# Side-chain recognition between a minibinder and a Bacillota transposase

The target was a Bacillota protein classed under "transposase and inactivated derivatives", and the sequence used may represent a single domain of it.

Target sequence: MLNELGIDRVYLALGATDLRKSIDGLAVLVKEGFELDPFSSCLFVFCNRKRDKLKILHWDHNGFWLHYRRLEKGKCKRKIIPT

Starting minibinder, 67 residues: STIAEVPITEETNRKIKALAEEYRKEGYTIKREDGSNSELINYFAYFAFAQQNPKYRALFPYRIIDR

The two are predicted to dock like this:
């Protein structure tokens, strides 16, 4: 799964993070706050206090991607259609 | 600050899939707020949200790094 993207490790921040931080702000948090390499081929995952939003920092050896995902219930259901 | 290291093994991938199915069964969906490699990331996002829930967090083999 994620291994097909060259990702063999993921890091999950276990407290709430201020998700208003930019890519640079989150990369600094990885390096300065966790003493980890933000340029590694890993996912660094941050969650808000409400626990309904994630930002996922990912260096793909060419640039940073900041994936932003929201968890919803009962509103924007994706129906699993055939089978 | 506390961070969990999770190796992506076959066992972890099976757990990721199982948690995604459980969340979908409970009526949760993942909304993408921006673009990119979304399908694998969406699938993983259920697992990442599960880590914020003490009920599911104890099920994962991971190493805690406390800095």
């Amino acid at each position: 799964m994620l291994n097909e993207l060259g990702i063999d490790r993921v890091y999950l921040a276990l407290g709430a993070t201020d998700l208003r931080k930019s890519i640079d702000g989150l990369a600094v948090l990885v390096k300065e706050g966790f003493e980890l390499d933000p340029f590694s081929s890993c996912l660094f995952v941050f969650c808000n206090r409400k626990r309904d939003k994630l930002k996922i920092l990912h260096w793909d050896h060419n640039g940073f991607w900041l994936h932003y995902r929201r968890l919803e219930k009962g509103k924007c259901k994706r129906k699993i259609i055939p089978t | 600050s506390t961070i969990a290291e999770v190796p992506i093994t076959e066992e972890t991938n099976r757990k990721i899939k199982a948690l995604a199915e459980e969340y979908r069964k409970e009526g949760y969906t993942i909304k993408r707020e921006d673009g990119s490699n979304s399908e694998l990331i969406n699938y993983f996002a259920y697992f990442a949200f599960a880590q914020q829930n003490p009920k599911y967090r104890a099920l994962f083999p991971y190493r805690i790094i406390d800095r």

The site comprised two strand edges and a largely nonpolar surface. The binder's first strand paired with the target backbone from Val10 to Leu14, while its second strand and the following loop ran along target Tyr68 to Glu72. The binder's second helix lay across target Val10, Leu43 and Leu54, and its first helix met the target's N-terminus.

All structures and binding outcomes described here came from computational prediction, and none was measured. Each candidate carried one mutation and was compared with the baseline, the best design up to that point.

## Arg32Ala

Arg32Ala, in the binder's second strand, gave a better predicted binder and became the baseline. Both the arginine and the alanine lay against target Arg69, so the contact survived the loss of most of the side chain. Removing a bulky, positive group from beside another arginine plausibly relieved crowding or repulsion. Elsewhere, binder Leu40 gained contact with target Leu2.

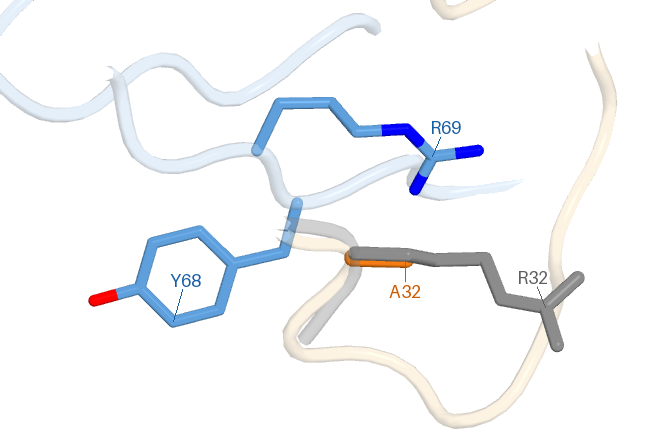
Arg32Ala beside target Tyr68 and Arg69, with the old side chain in gray, the new one in orange and target residues in blue. Each close-up shows one of several predicted models, with close polar atoms joined by dashes; only those that persist from model to model count as bonds in the text.

## Phe49Lys

With Phe49Lys in the second helix, the candidate scored below the baseline and was set aside. The phenylalanine had touched target Arg51, Asp52, Lys53, Leu54, Arg70 and Leu71, whereas lysine reached only Leu71. A narrow, flexible chain probably could not cover the surface spanned by the ring, and its charge may have been unwelcome among so many basic residues.

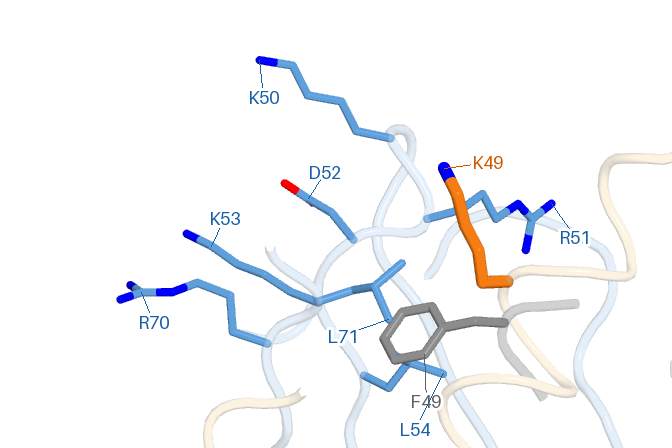
Phe49Lys with target Lys50 to Leu54, Arg70 and Leu71.

## Ile30Asp

Ile30Asp, in the second strand, produced a far poorer predicted binder. Isoleucine had rested against target Arg69 and Leu71, but aspartate made no lasting contact, even with the oppositely charged arginine. Distant hydrogen bonds also disappeared, including the backbone bond from binder Ile8 to target Asp8. Nonpolar packing at position 30 appeared to help seat the whole binder, and isoleucine was retained.

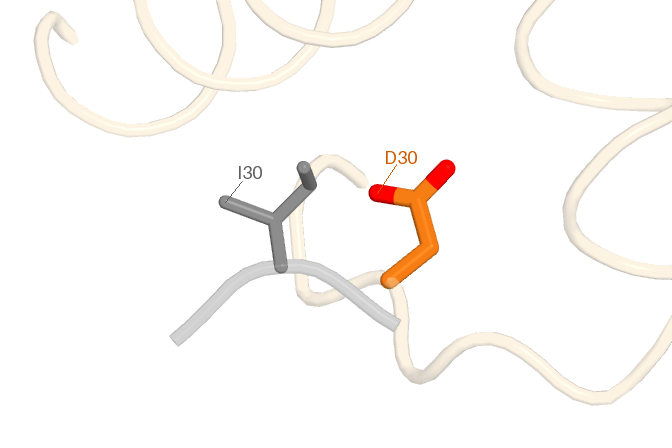
Ile30Asp, with the old binder laid onto the new pose and no target residue near enough to be drawn.

## Ala32Leu

The Ala32Leu candidate was expected to be a weaker binder, so alanine stayed. Leucine still touched target Arg69, but the surroundings rearranged. Binder Asp34 exchanged its salt bridge to that arginine for backbone hydrogen bonds, and binder Ile41 lost contact with it. Since uncharged leucine and charged arginine both fared worse than alanine, small size was the simplest explanation for the preference.

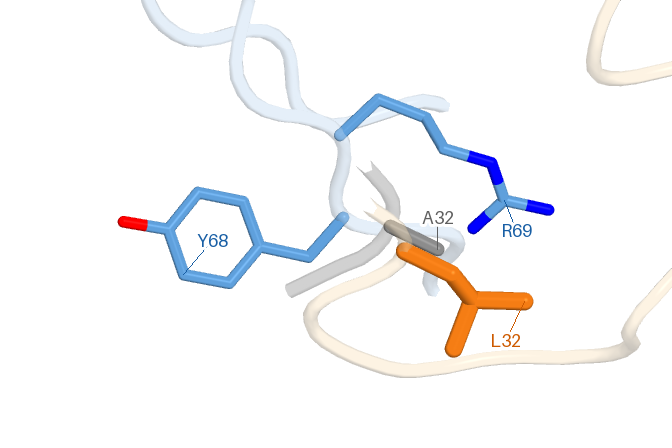
Ala32Leu next to target Tyr68 and Arg69.

## Gly27Leu

Gly27Leu, in the loop before the second strand, scored far below the baseline and was dropped. The glycine had formed a backbone hydrogen bond with target Gly74. The mutant could not be placed reliably on the target, so its contacts were unknown. Glycine adopts backbone angles that are costly for other residues, and this turn may have depended on that freedom.

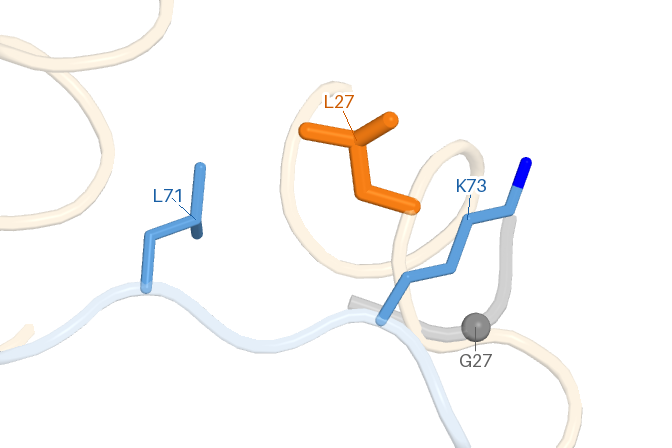
Gly27Leu, with the variant laid onto the earlier design's pose near target Leu71 and Lys73.

## Asp34Ser

Asp34Ser, in the loop after the second strand, left predicted binding about the same. Aspartate had made a salt bridge with target Arg69 and a hydrogen bond to the backbone of target Tyr68. Serine engaged both residues through backbone hydrogen bonds, while binder Ser36 gained bonds to target His67 and Arg69. These may have compensated for the missing charge pair. The baseline kept aspartate.

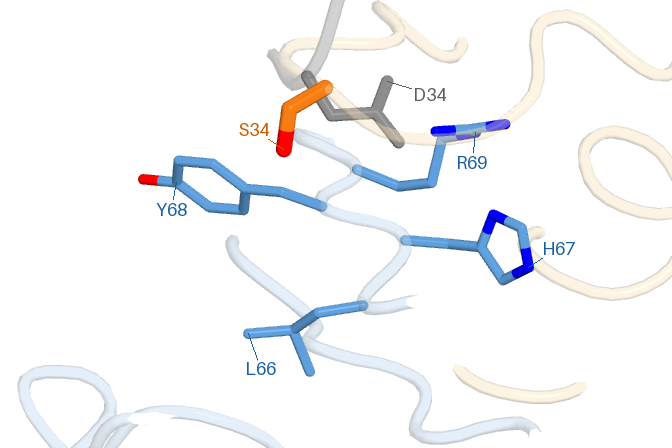
Asp34Ser alongside target Leu66, His67, Tyr68 and Arg69.

## Ile3Val

The first-strand mutation Ile3Val scored level with the baseline and was not adopted. Valine preserved the contacts with target Tyr11 and Phe34 and also touched target Leu12. Isoleucine and valine are both nonpolar, beta-branched residues suited to strands, which probably made them interchangeable against this aromatic patch.

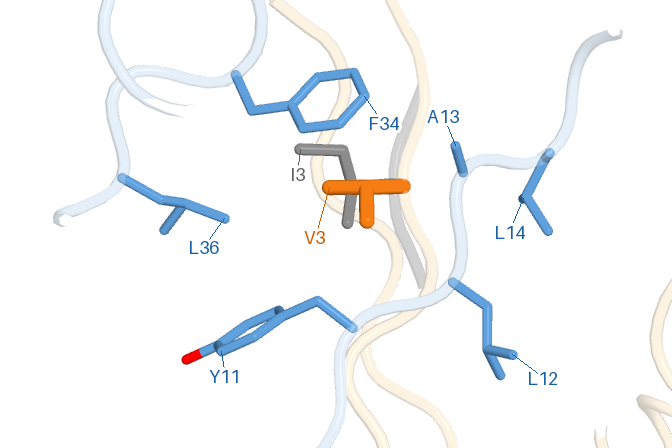
Ile3Val among target Tyr11 to Leu14, Phe34 and Leu36.

## Ile41Ala

A poorer predicted binder resulted from Ile41Ala in the second helix, and isoleucine remained. It had spanned target His67 and Arg69, whereas alanine reached only His67. The hydrogen bond from binder Asn13 to target Asn3 was also lost. Unlike position 32, this position seemed to need a larger side chain to reach Arg69.

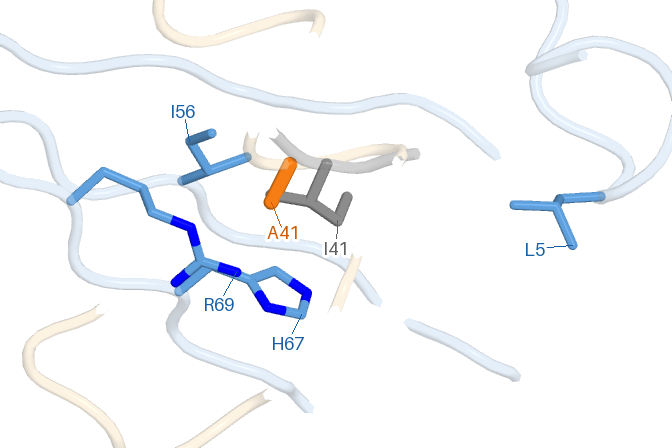
Ile41Ala with target Leu5, Ile56, His67 and Arg69.

## Phe49Thr

The Phe49Thr candidate was expected to be a much weaker binder and was discarded. Of the broad patch covered by phenylalanine, threonine contacted only target Leu71, and the neighbouring binder Ala48 parted from target Leu54. Threonine was probably too small to fill the space, and its modest helix propensity may have added to the cost.

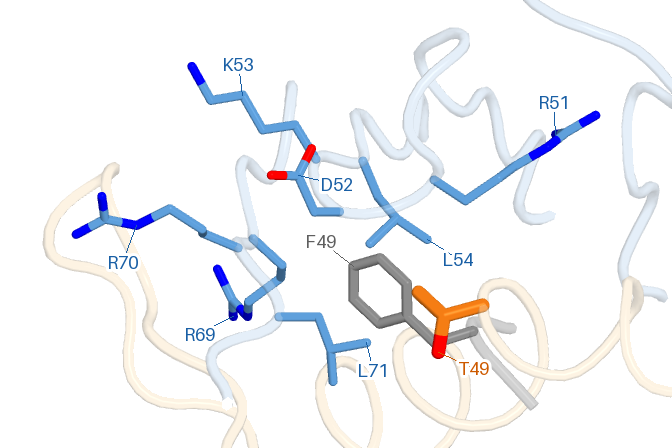
Phe49Thr facing target Arg51 to Leu54 and Arg69 to Leu71.

## Asn13Phe

Asn13Phe, in the first helix, scored above the baseline and was carried forward with Arg32Ala. Asparagine had touched target Met1 and hydrogen-bonded to target Asn3, while phenylalanine lay against Asn3 without that bond.

The second helix also changed partners. It lost contacts with target Met1 and Leu2, but binder Ile41 reached target Leu43 and binder Phe44 reached target Ile7. The benefit may have come from this wider repacking, which evidently outweighed the lost hydrogen bond.

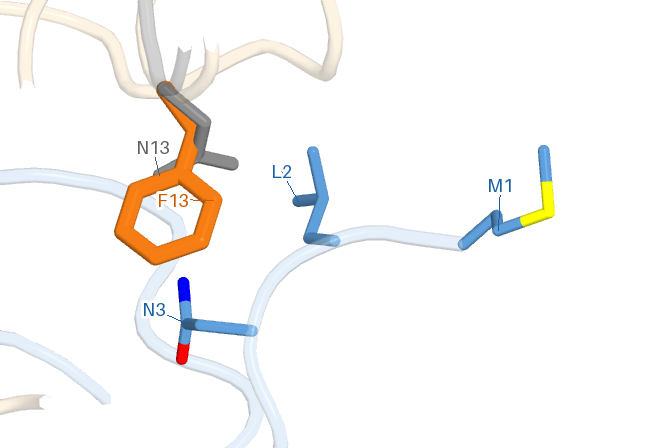
Asn13Phe beside target Met1, Leu2 and Asn3.

## Glu10Trp

Predicted binding was essentially unchanged by Glu10Trp in the first helix, and glutamate was kept. Tryptophan maintained the contact with target Leu2 and extended it to Met1. Chain ends are often mobile, so covering more of this one may have offered little reward.

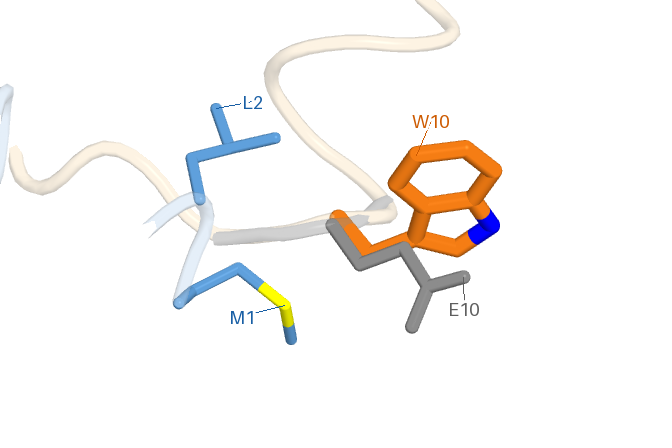
Glu10Trp near target Met1 and Leu2.

## Phe44Tyr

Phe44Tyr, in the second helix, gave neither a better nor a poorer predicted binder and was not retained. The ring stayed against target Val10 and Leu43, while contact with target Ile7 gave way to a hydrogen bond with target Asn3. A hydroxyl must shed water to enter an interface, and the new bond may only have repaid that cost.

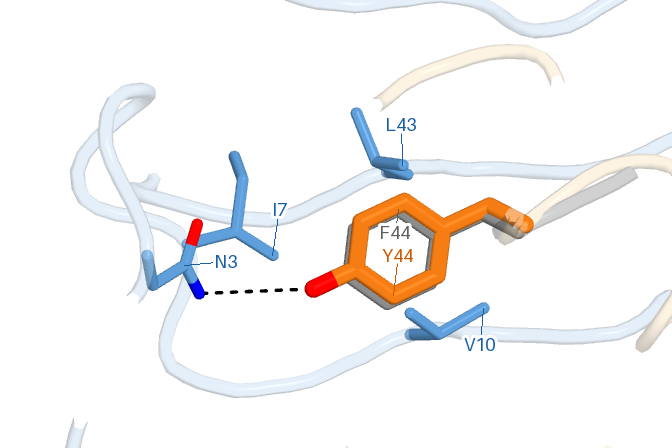
Phe44Tyr with target Asn3, Ile7, Val10 and Leu43.

## Ile8Thr

In the loop after the first strand, Ile8Thr made a far poorer predicted binder, leaving the baseline as it was. Isoleucine had lain along target Asp8, Arg9 and Val10 and formed a backbone hydrogen bond with Asp8. Threonine lost that bond and touched only target Leu2 and Val10. Although also beta-branched, it is smaller and more polar, suggesting that nonpolar bulk held the end of the strand pairing in place.

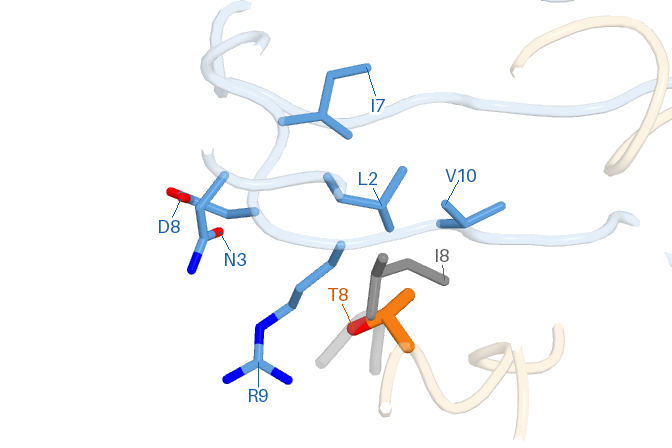
Ile8Thr beside target Leu2, Asn3 and Ile7 to Val10.

## Leu40His

Leu40His, early in the second helix, scored about the same as the baseline, which kept leucine. Histidine preserved the contacts with target Asn3 and Leu5, and also touched target Glu4 and hydrogen-bonded to its backbone. The position apparently accepted a polar ring without profiting from the extra bond.

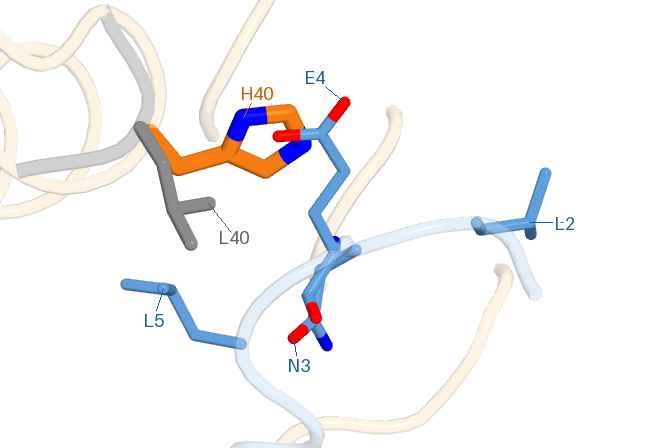
Leu40His along target Leu2, Asn3, Glu4 and Leu5.

## Phe49Ile

Phe49Ile scored far below the baseline and was set aside. Isoleucine reached target Leu54 and Leu71 but lost Asp52, Lys53 and Arg70. Binder Ala48 again separated from target Leu54, and the salt bridge from binder Arg67 to target Glu35 disappeared. Taken with lysine and threonine, this result implied that hydrophobicity alone was insufficient and that the broad, flat ring mattered.

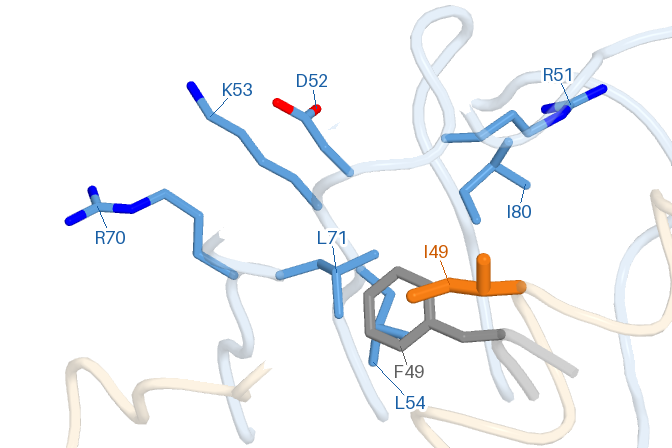
Phe49Ile with target Arg51 to Leu54, Arg70, Leu71 and Ile80.

## Ala4Leu

With Ala4Leu in the first strand, the candidate was expected to be a stronger binder, and it became the baseline. The backbone hydrogen bond to target Leu12 persisted, and the side chain now met both target Leu12 and Leu14, where alanine had met only Leu14. Binder Ile3 gave up contact with target Leu12 and Leu36, while binder Ile65 gained target Tyr11. The longer side chain plausibly reinforced the strand pairing by reaching across it.

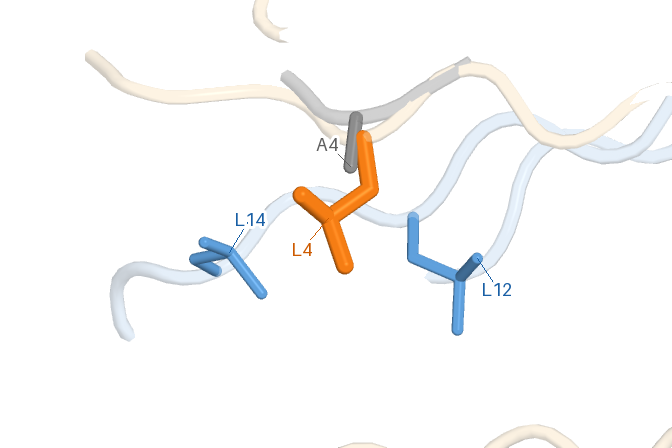
Ala4Leu opposite target Leu12 and Leu14.

## Leu40Phe

Leu40Phe made no appreciable difference to predicted binding and was not carried forward. Phenylalanine added target Glu4 and Ile7 to the existing contacts with Asn3 and Leu5, but binder Phe44 lost its own contact with Ile7. One ring may simply have taken over surface from the other. As with histidine, wider contact here brought no advantage.

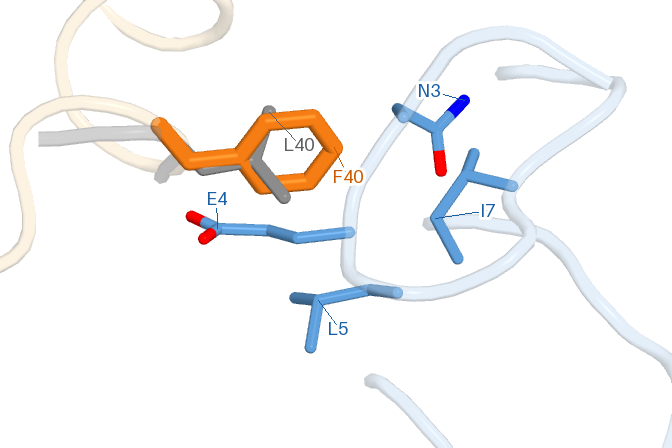
Leu40Phe beside target Asn3, Glu4, Leu5 and Ile7.

## Leu4Glu

The Leu4Glu candidate scored on a par with the baseline, so leucine stayed. Glutamate kept the backbone hydrogen bond to target Leu12 and lay against both target Leu12 and Leu14. Its methylene groups probably supplied the packing while its charge remained in water, suggesting that reach mattered more here than a wholly nonpolar side chain.

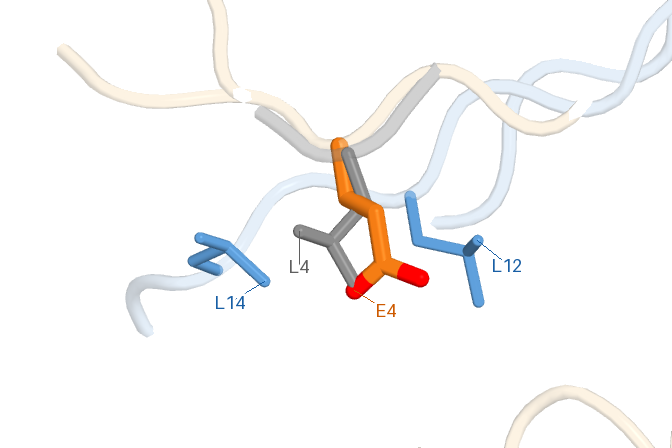
Leu4Glu opposite target Leu12 and Leu14.

## Arg32Ala/Asn13Phe/Ala4Leu

The best design of the series combined Arg32Ala/Asn13Phe/Ala4Leu. It was a far better predicted binder than the starting design, and its interface was modelled with confidence.

Final sequence: STILEVPITEETFRKIKALAEEYRKEGYTIKAEDGSNSELINYFAYFAFAQQNPKYRALFPYRIIDR

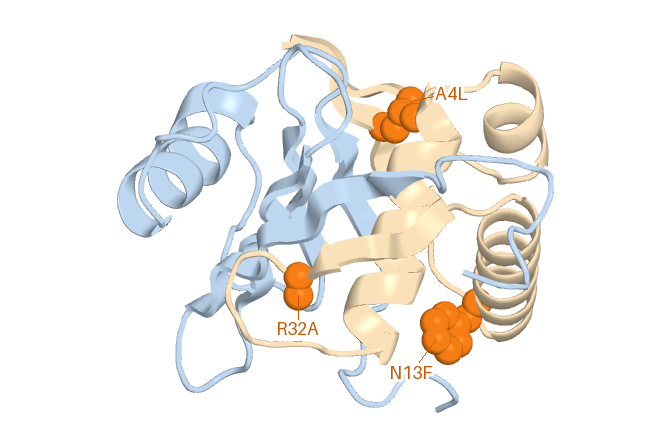
The whole final complex, with the target in pale blue, the binder in pale orange and the side chains changed by Arg32Ala/Asn13Phe/Ala4Leu as orange spheres.

## What the target wanted from a binder

The predictions favored backbone pairing along both target strands, supported by well-fitted side chains. On the first edge, binder Ile8 covered target Asp8 to Val10, and a residue longer than alanine at position 4, either leucine or glutamate, reached target Leu12 and Leu14. On the second, the favored binder residues were glycine at 27, nonpolar isoleucine at 30 and a small alanine at 32 beside target Arg69.

In the binder's helices, the predictions favored phenylalanine at 49 against target Leu54, Leu71 and their neighbours, the bulk of isoleucine at 41, and phenylalanine over asparagine at 13. Either phenylalanine or tyrosine served at 44. Binder positions 3, 10, 34 and 40 tolerated the alternatives tried, and added contacts there did not improve predicted binding.

The mutations most strongly disfavored put leucine in place of binder Gly27, small polar residues in place of Ile8 or Ile30, or beta-branched residues in place of Phe49. Lysine at 49, bulk at 32 and truncation at 41 were also predicted to weaken binding.